Engineer: This site on a phage integrase central domain-containing protein from Orbaceae is mostly helical, with aromatic and aliphatic side chains set among lysines and acidic residues. How does an antibody Fv cover the greasy patches while accommodating the charges?

The target is: MSTFKKVATDWFKVKSSKGLIEITLKGIWNSLELHIFPYIGNSSIFKIKAKDFTKVMEPLRANGKLETIKRLCQRINEIMFML

The starting Fv is: VH: QVQLQQSDAELVKPGASVKISCKASGYPIQYYEMHWAKQKPEQGLEWIGYILLGKGDIKYNEKFKGKATLTADKSSSTAYMQLNSLTSEDSAVYFCKRSPYGHWGQGTTLTVSS VL: DIQMTQSPASLSVSVGETVTITCRASENIDIFLAWYQQKQGKSPQLLVYAASLLEDGVPSRFSGSGSGTQYSLKINSLQSEDFGSYYCQHSENYPYTFGGGTRLEIK

This is the structural model for those sequences.
Amino acid sequence: MSTFKKVATDWFKVKSSKGLIEITLKGIWNSLELHIFPYIGNSSIFKIKAKDFTKVMEPLRANGKLETIKRLCQRINEIMFML
Amino acid sequence: QVQLQQSDAELVKPGASVKISCKASGYPIQYYEMHWAKQKPEQGLEWIGYILLGKGDIKYNEKFKGKATLTADKSSSTAYMQLNSLTSEDSAVYFCKRSPYGHWGQGTTLTVSS
Amino acid sequence: DIQMTQSPASLSVSVGETVTITCRASENIDIFLAWYQQKQGKSPQLLVYAASLLEDGVPSRFSGSGSGTQYSLKINSLQSEDFGSYYCQHSENYPYTFGGGTRLEIK
């Protein structure tokens, strides 16, 4: 099954092969594991809707982490376009 | 700084129930999974399950269905695990952990003794 | 359920030696593998996550590798503070099972 978690992992492995420094790679992966996967990681990538991403961003919005939200949205878009 | 502070050791009789607490500080507990694990002396770790309070999501290892009940309270920032119908096989150290990595409580020792 | 087979169960080695501990998963767990160290009477501490990412503050003599169903934790130039128990855990899908553990003793 093409869950978000599986597609994101493949995307991450591609990112890892592009020569990014380790602290950047760890930051990317930690964001996925902490903020994304608990909500949509096991969802079919074809069934994820805009409202599902609203739930993902709620903790960050509540803490005023707007730049983190912007970066996560960019990461999510990249992951969704790998299909 | 994320910290998980578990309740004190318990000495209880067979057949009783116990409720182990895990108080979280440094983050809002409703947004993140709280996992629980069991460790008996001379044995490895067993995953019990998790609760994600804000999503209303609870998962149990089938081995612990009916034995463990996971709850959480947003206002006190505390997760709980209740263990029912205790036997000597439930004597162990129990840990809470914020998913997925790195933040473990200090453990709560449960001794079930007649 | 995905079963994690960890080996060896125990190991007695000298300071300065190199140690490798392995975990085999019964199914593909991709990179969803973590390694923990546990000292007697303490809670487990994360060493490695995502199969190969080293947790901050963990000495560089620790390294993780593997993919698919075969994973290893390597400790180069073993130090006296490295004795204790080591566990792998997968997080591919529920239940998130642990390996049986490896007790590392100083000879």

Analyst: We can compare replacements, but every structure and binding effect here is computed, not measured. H: and L: mark the binder's heavy and light chains, each numbered sequentially, and unprefixed residues belong to the target.

Engineer: What does H:Y31W do in CDR-H1?

Analyst: Predicted binding is essentially unchanged. Tryptophan lies against P59 as tyrosine does and keeps the backbone hydrogen bond to Y39, so the larger ring seems to add little. The starting design remains the running best.

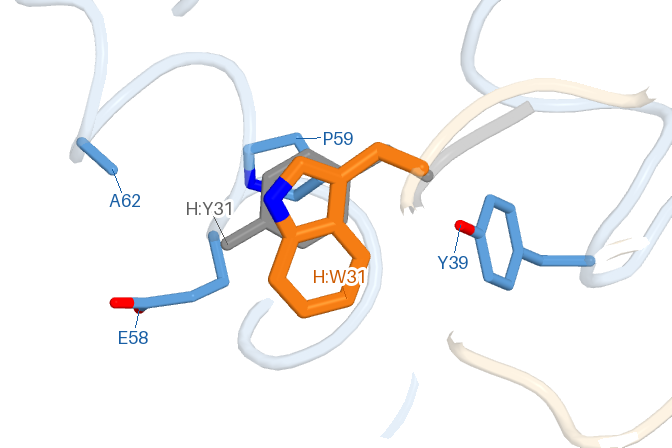
H:Y31W near Y39, E58, P59 and A62, with the old side chain gray, the new one orange and the target's residues blue. Each close-up shows one of several predicted models, with close polar atoms joined by dashes; the description keeps to bonds found in a majority of the models.

Engineer: And L:S52N, in CDR-L2?

Analyst: Predicted affinity stays about level. Neither polar side chain makes a lasting contact with the target, and the serine stays.

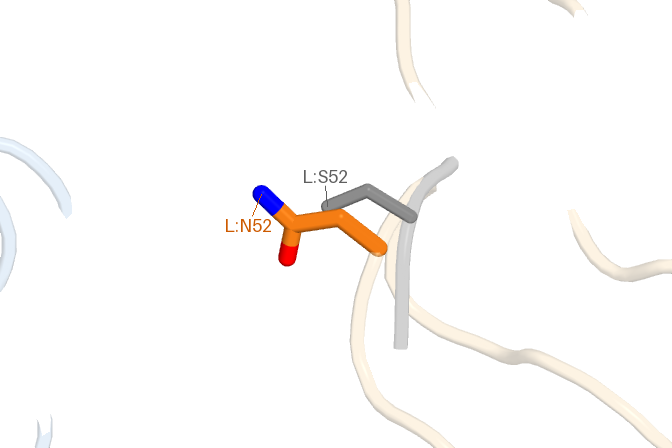
L:S52N, with no target residue close enough to draw.

Engineer: What about H:E33Q+H:G54A+L:Y49F?

Analyst: This variant is predicted to stabilize the complex and becomes the running best. H:Q33 keeps the contact with P38 without the charge, which may suit that nonpolar ring. H:A54 just reaches Y39 and K55, where glycine had no stable contact. In the framework, L:F49 still covers K26, W29 and N30 but gives up the hydrogen bond to N30, and L:L53 leaves W29. No single replacement can take the credit.

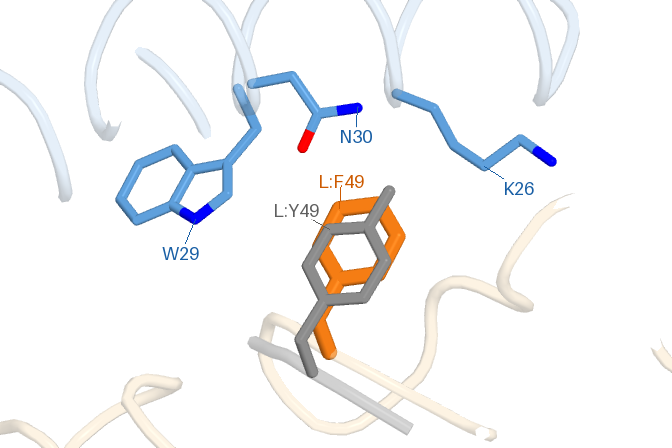
L:Y49F beside K26, W29 and N30.

Engineer: How does H:R98D+L:I31D+L:E92M fare?

Analyst: Predicted binding is much weaker, and the variant cannot be placed reliably on the target. In the running best, L:I31 rests against T9, F12 and W29, probably a poor setting for a carboxylate. But the variant also reverses the charge of H:R98, which grazes L34, and alters L:E92, whose backbone bonds to K5, so the cause is uncertain.

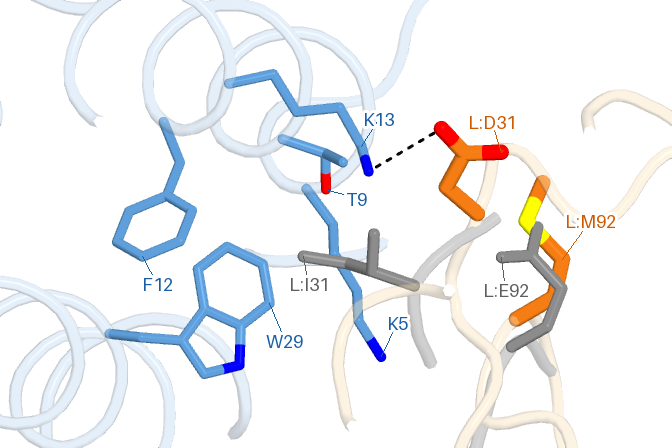
L:I31D+L:E92M near K5, T9, F12, K13 and W29.

Engineer: And H:R98D+L:D30S+L:D56Y?

Analyst: Predicted affinity decreases sharply, again with no trustworthy binding geometry. The replacements remove the acids that pair L:D30 with K13 and L:D56 with K26, though also the like-charge approach of L:D30 to D10. H:R98D is common to this variant and the previous one, which makes it a suspect, perhaps through the shape of CDR-H3.

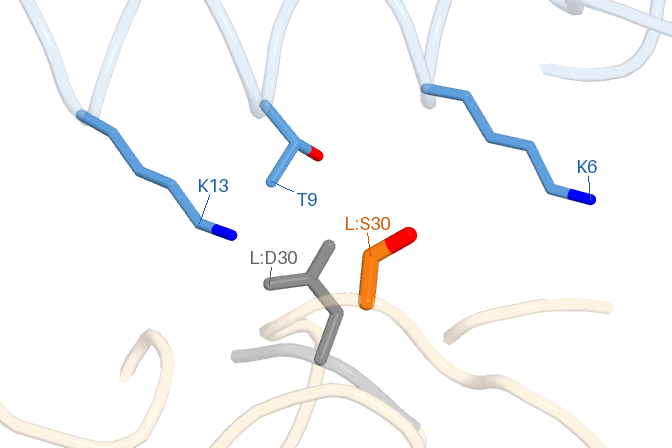
L:D30S near K6, T9 and K13.

Engineer: What happens with H:Y31F?

Analyst: Predicted binding hardly shifts, so the running best stands. Phenylalanine keeps the P59 contact and the backbone bond to Y39, and also meets E58. The tyrosine hydroxyl appears dispensable.

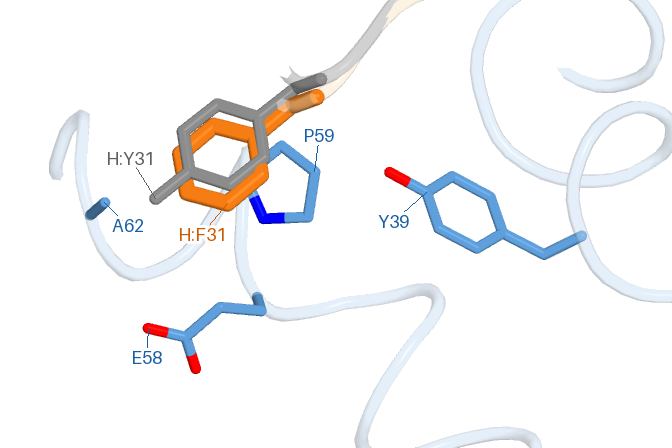
H:Y31F beside Y39, E58, P59 and A62.

Engineer: How about H:Y31D+L:L53M+L:D56M?

Analyst: That combination is predicted to destabilize the complex. H:D31 retains the Y39 and P59 contacts. L:M53 stays against F12 and K26 while trading E22 for L25, and L:L54 loses its backbone bond to E22. Uncharged L:M56 forfeits the salt bridge to K26, a plausible cost, though not an isolated one.

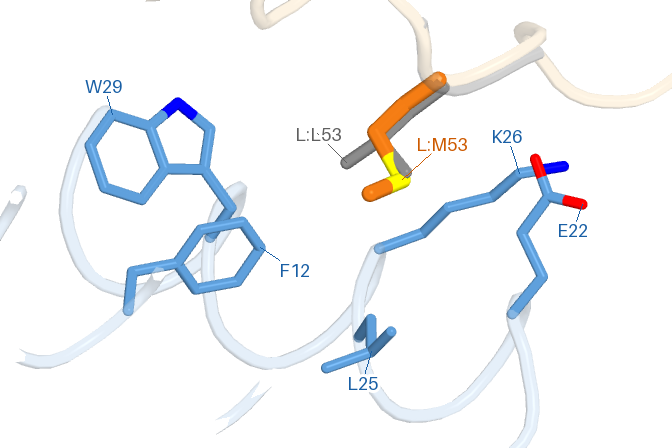
L:L53M among F12, E22, L25, K26 and W29.

Engineer: What comes of H:P28T+H:P100Y+L:I31F?

Analyst: Predicted affinity falls steeply. H:T28 gains only a glancing contact with N63, and L:F31 adds K13 to the isoleucine's partners. H:Y100 skims E33 as proline does, but neighboring H:Y101 loses its hydrogen bond to E33. Proline restricts the backbone, so replacing it may unsettle CDR-H3.

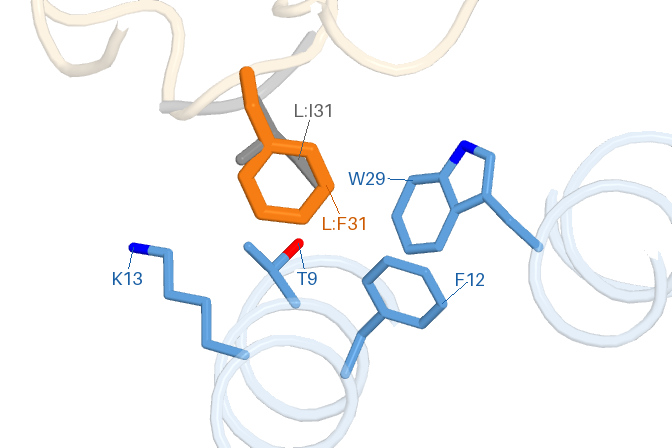
L:I31F against T9, F12, K13 and W29.

Engineer: And L:I31H alone?

Analyst: Predicted binding is weaker. Histidine gives up the contacts with T9, F12 and W29 and only brushes K13. L:D30 gains a salt bridge to K6, while L:L54 loses its backbone bond to E22. This largely nonpolar patch seems to prefer isoleucine to a polar ring.

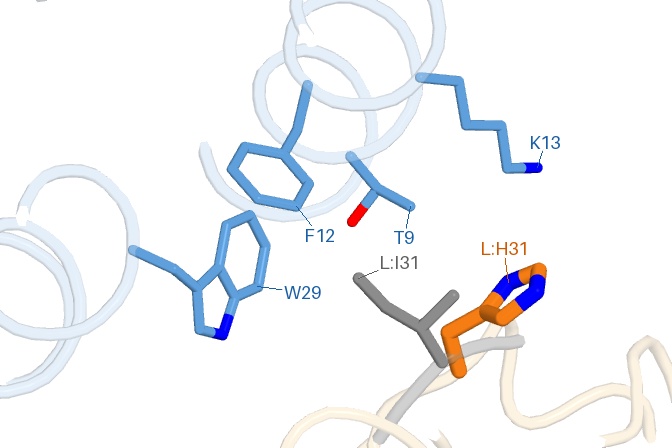
L:I31H near T9, F12, K13 and W29.

Engineer: What does H:Y32F+H:L52H+L:E92N give?

Analyst: It is predicted to destabilize the complex severely, leaving no dependable pose. In the running best, H:Y32 lies against L34 and H35, H:L52 against P38 and Y39, and the L:E92 backbone bonds to K5. Polar histidine may suit P38 and Y39 poorly, but the new contacts are unknown.

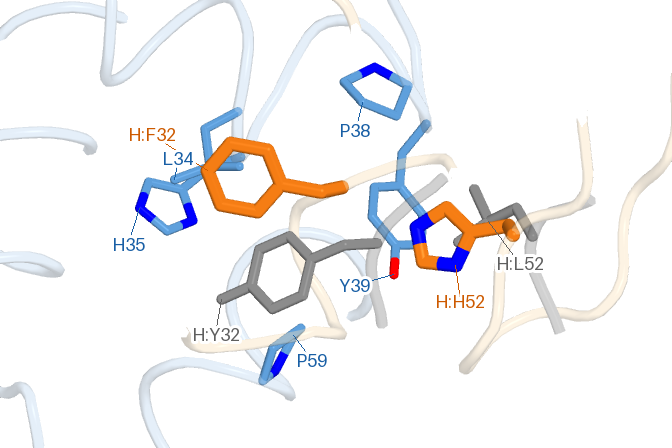
H:Y32F+H:L52H laid onto the running best's pose, near L34, H35, P38, Y39 and P59.

Engineer: What about L:F32I, in CDR-L1?

Analyst: Predicted affinity increases, making this the running best. Isoleucine keeps K5 and W29 but lets go of T9 and F37. Its neighbors adjust: L:D30 now meets T9, and L:I31 trades W29 for K13. The smaller, branched side chain may let the loop settle more comfortably, even though it reaches less of the target itself.

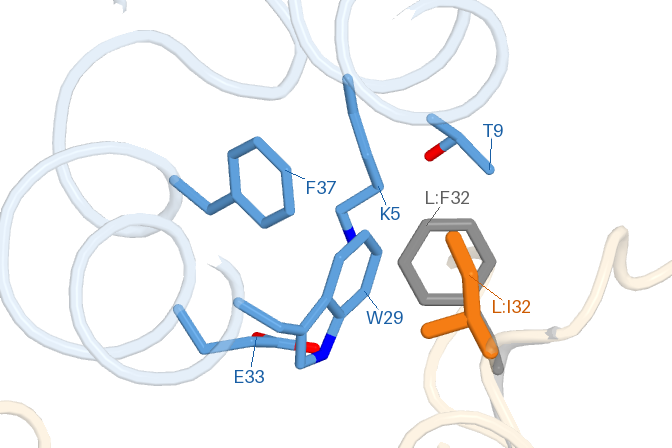
L:F32I with K5, T9, W29, E33 and F37.

Engineer: How does H:D57E+H:P100Y+L:F49Y compare?

Analyst: Predicted binding is far weaker. L:Y49 restores the hydrogen bond to N30, L:Y94 gains one to N42, H:E57 just reaches P38, and L:L53 shifts from E22 to W29. However, H:Y100 only skims E33, where proline sits snugly against E33 and L34. That loss may matter, and the added hydrogen bonds do not rescue the variant.

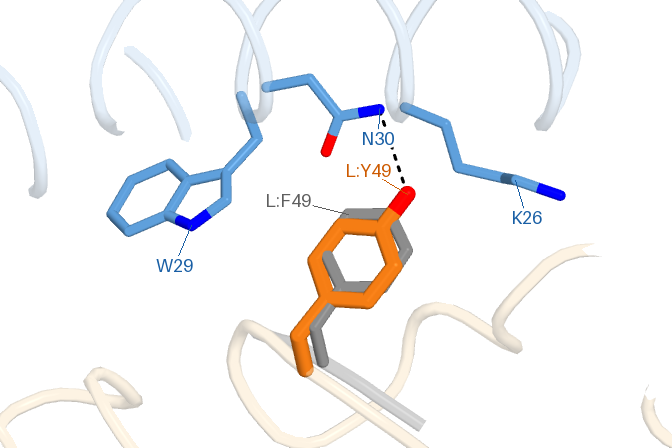
L:F49Y beside K26, W29 and N30.

Engineer: And H:L52F+H:A54W+L:S52N?

Analyst: Predicted binding is stronger, and all of these carry into the running best. Where alanine only grazes Y39, H:W54 spreads across Y39, K55, E58 and P59 and hydrogen bonds to the K55 backbone. H:F52 keeps P38 and Y39, and L:N52 stays marginal to E22. The gain comes despite losing the H:Y31 backbone bond to Y39, the H:Y32 contact with H35 and the H:K55 bond to the P38 backbone. Tryptophan is the likeliest contributor, since its broad ring can cover proline and the hydrocarbon stems of charged residues, but it is not tested alone.

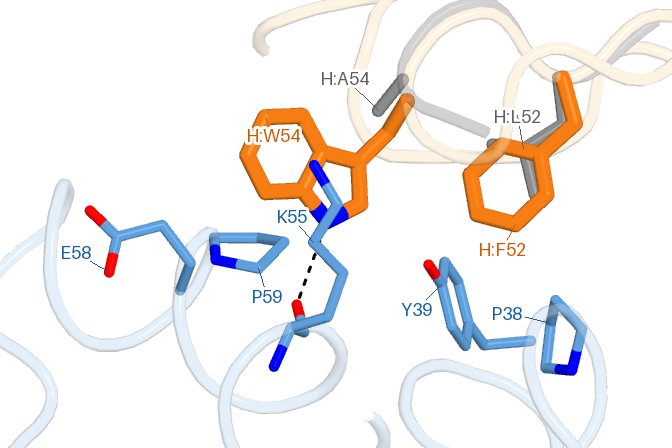
H:A54W+H:L52F against P38, Y39, K55, E58 and P59.

Engineer: What does L:E92T do in CDR-L3?

Analyst: It leaves predicted affinity about where it is. The hydrogen bond to K5 uses the binder's backbone, which threonine supplies equally well. The running best keeps glutamate.

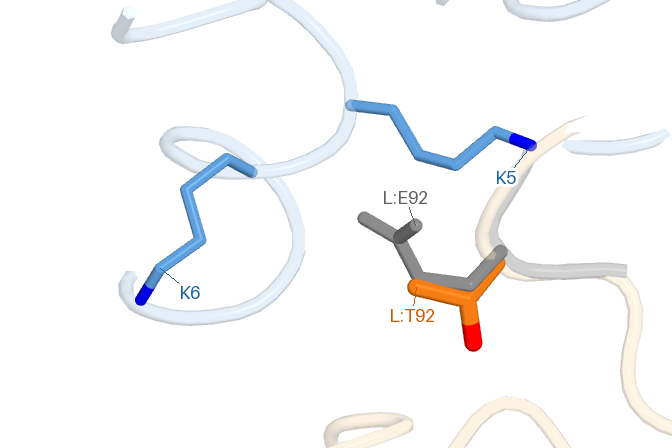
L:E92T near K5 and K6.

Engineer: How about H:W54D+L:F49D+L:E92Y?

Analyst: This is predicted to destabilize the complex greatly. H:D54 hydrogen bonds to Y39 but abandons K55, E58 and P59. L:D49 loses the ring's contacts with K26, W29 and N30 and brings negative charge close to E33. L:Y92 loses the K5 bond, and H:Y101 shifts toward N30 and L34, losing its bonds to W29 and E33. Lost aromatic coverage and charge repulsion could both contribute.

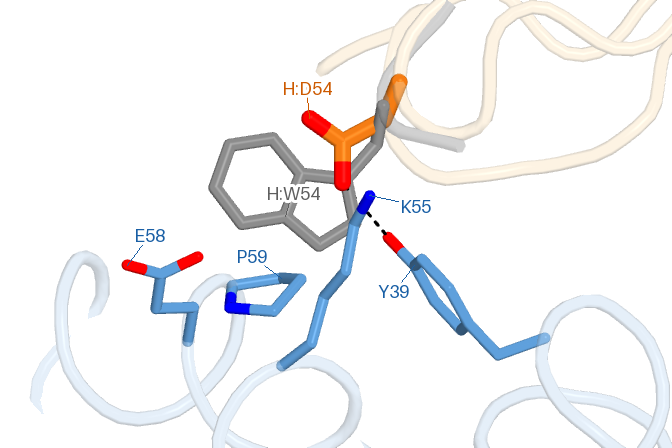
H:W54D near Y39, K55, E58 and P59.

Engineer: What happens with H:S99I+H:Y101R+L:I31V?

Analyst: Predicted affinity decreases markedly. Arginine might seem a natural partner for E33, yet H:R101 merely brushes N30, and the tyrosine's hydrogen bonds to W29 and E33 disappear. H:I99 loses serine's faint contacts with L34 and P38. Shorter L:V31 only grazes T9 and leaves F12 and K13. Both chains lose contact, so the blame cannot be assigned.

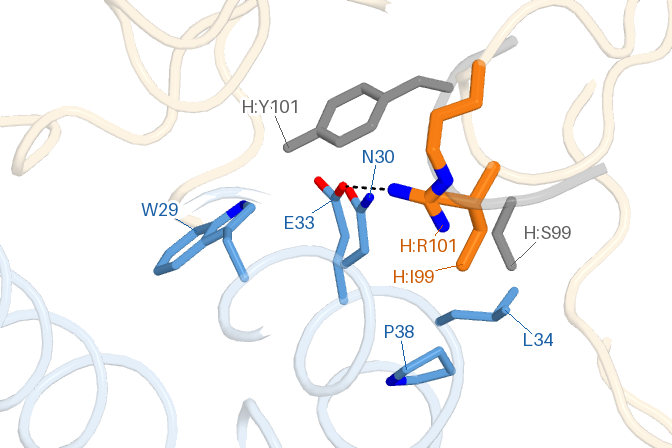
H:Y101R+H:S99I near W29, N30, E33, L34 and P38.

Engineer: And H:R98P+H:P100Y+L:Y94I?

Analyst: Here predicted binding is much weaker. H:P98 and L:I94 lose light contacts with L34 and N42, respectively, and H:Y100 keeps E33 but not L34. H:Y101 loses its bond to W29, H:W54 its packing against K55, and L:L53 its contact with E22. Moving the proline within CDR-H3 may reshape the loop and disturb the wider fit.

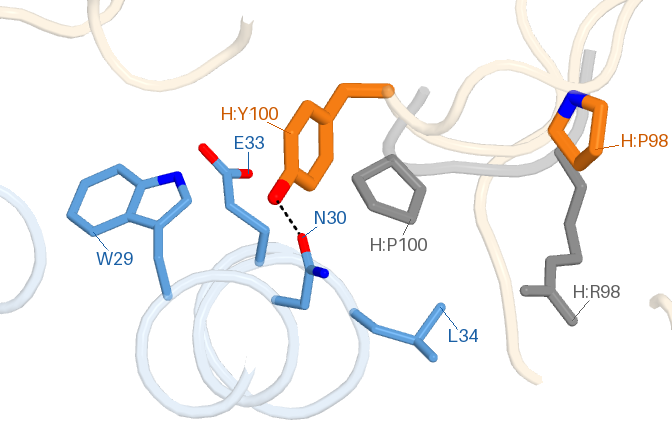
H:P100Y+H:R98P near W29, N30, E33 and L34.

Engineer: What about H:F52L+H:W54Y+L:Y96F?

Analyst: Predicted affinity is about the same, so the running best holds. H:L52 keeps P38 and Y39, and L:F96 stays at the fringe of K5. H:Y54 covers Y39, K55 and E58 without the P59 contact or the K55 backbone bond, while H:Y31 regains its bond to Y39. This suggests that either large aromatic can serve at H:54.

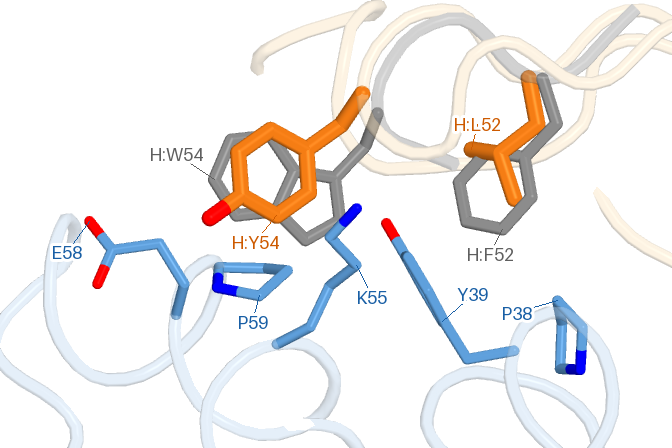
H:W54Y+H:F52L against P38, Y39, K55, E58 and P59.

Engineer: Which design is best overall?

Analyst: The one carrying H:E33Q+H:L52F+H:G54W+L:F32I+L:Y49F+L:S52N relative to the start. Its predicted binding is far stronger, and its interface is modelled with confidence.

Its sequence is: VH: QVQLQQSDAELVKPGASVKISCKASGYPIQYYQMHWAKQKPEQGLEWIGYIFLWKGDIKYNEKFKGKATLTADKSSSTAYMQLNSLTSEDSAVYFCKRSPYGHWGQGTTLTVSS VL: DIQMTQSPASLSVSVGETVTITCRASENIDIILAWYQQKQGKSPQLLVFAANLLEDGVPSRFSGSGSGTQYSLKINSLQSEDFGSYYCQHSENYPYTFGGGTRLEIK

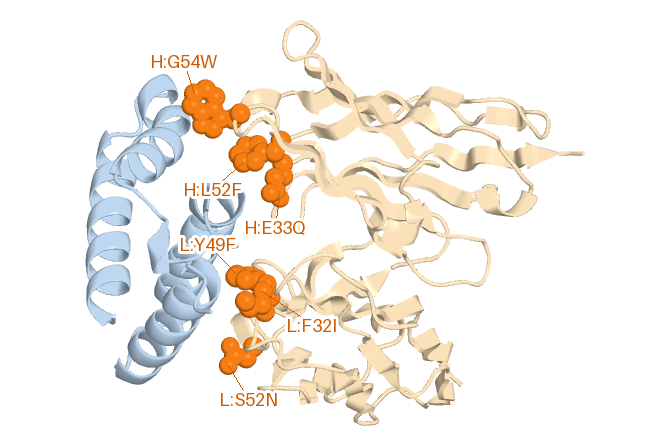
The whole final complex, with the target pale blue, the binder pale orange and side chains that differ from the start as orange spheres.

Engineer: So what does this target want from a binder?

Analyst: The predictions favor a large aromatic at H:54 over Y39, K55 and E58, with leucine or phenylalanine at H:52 against P38 and Y39, and H:Q33 beside P38. In CDR-H3, they favor keeping H:P100 against E33 and L34, and H:Y101 bonded to W29 and E33. In the light chain, the clearest preferences are isoleucine at L:31, against T9 and F12, and at L:32, against K5 and W29. L:F49 and L:L53 supply nonpolar cover around K26, while the acids L:D30 and L:D56 pair with K13 and K26. H:31 tolerates different aromatics, and L:52 and L:92 accept modest polar replacements.

The predictions disfavor histidine at L:31. They also argue against acids at H:54, L:31 or L:49, tyrosine at H:100, and replacing H:R98 or H:Y101, though those warnings rest on combined replacements. Overall, they favor well-fitted nonpolar side chains on the greasy patches, with acids kept where they can reach the target's lysines.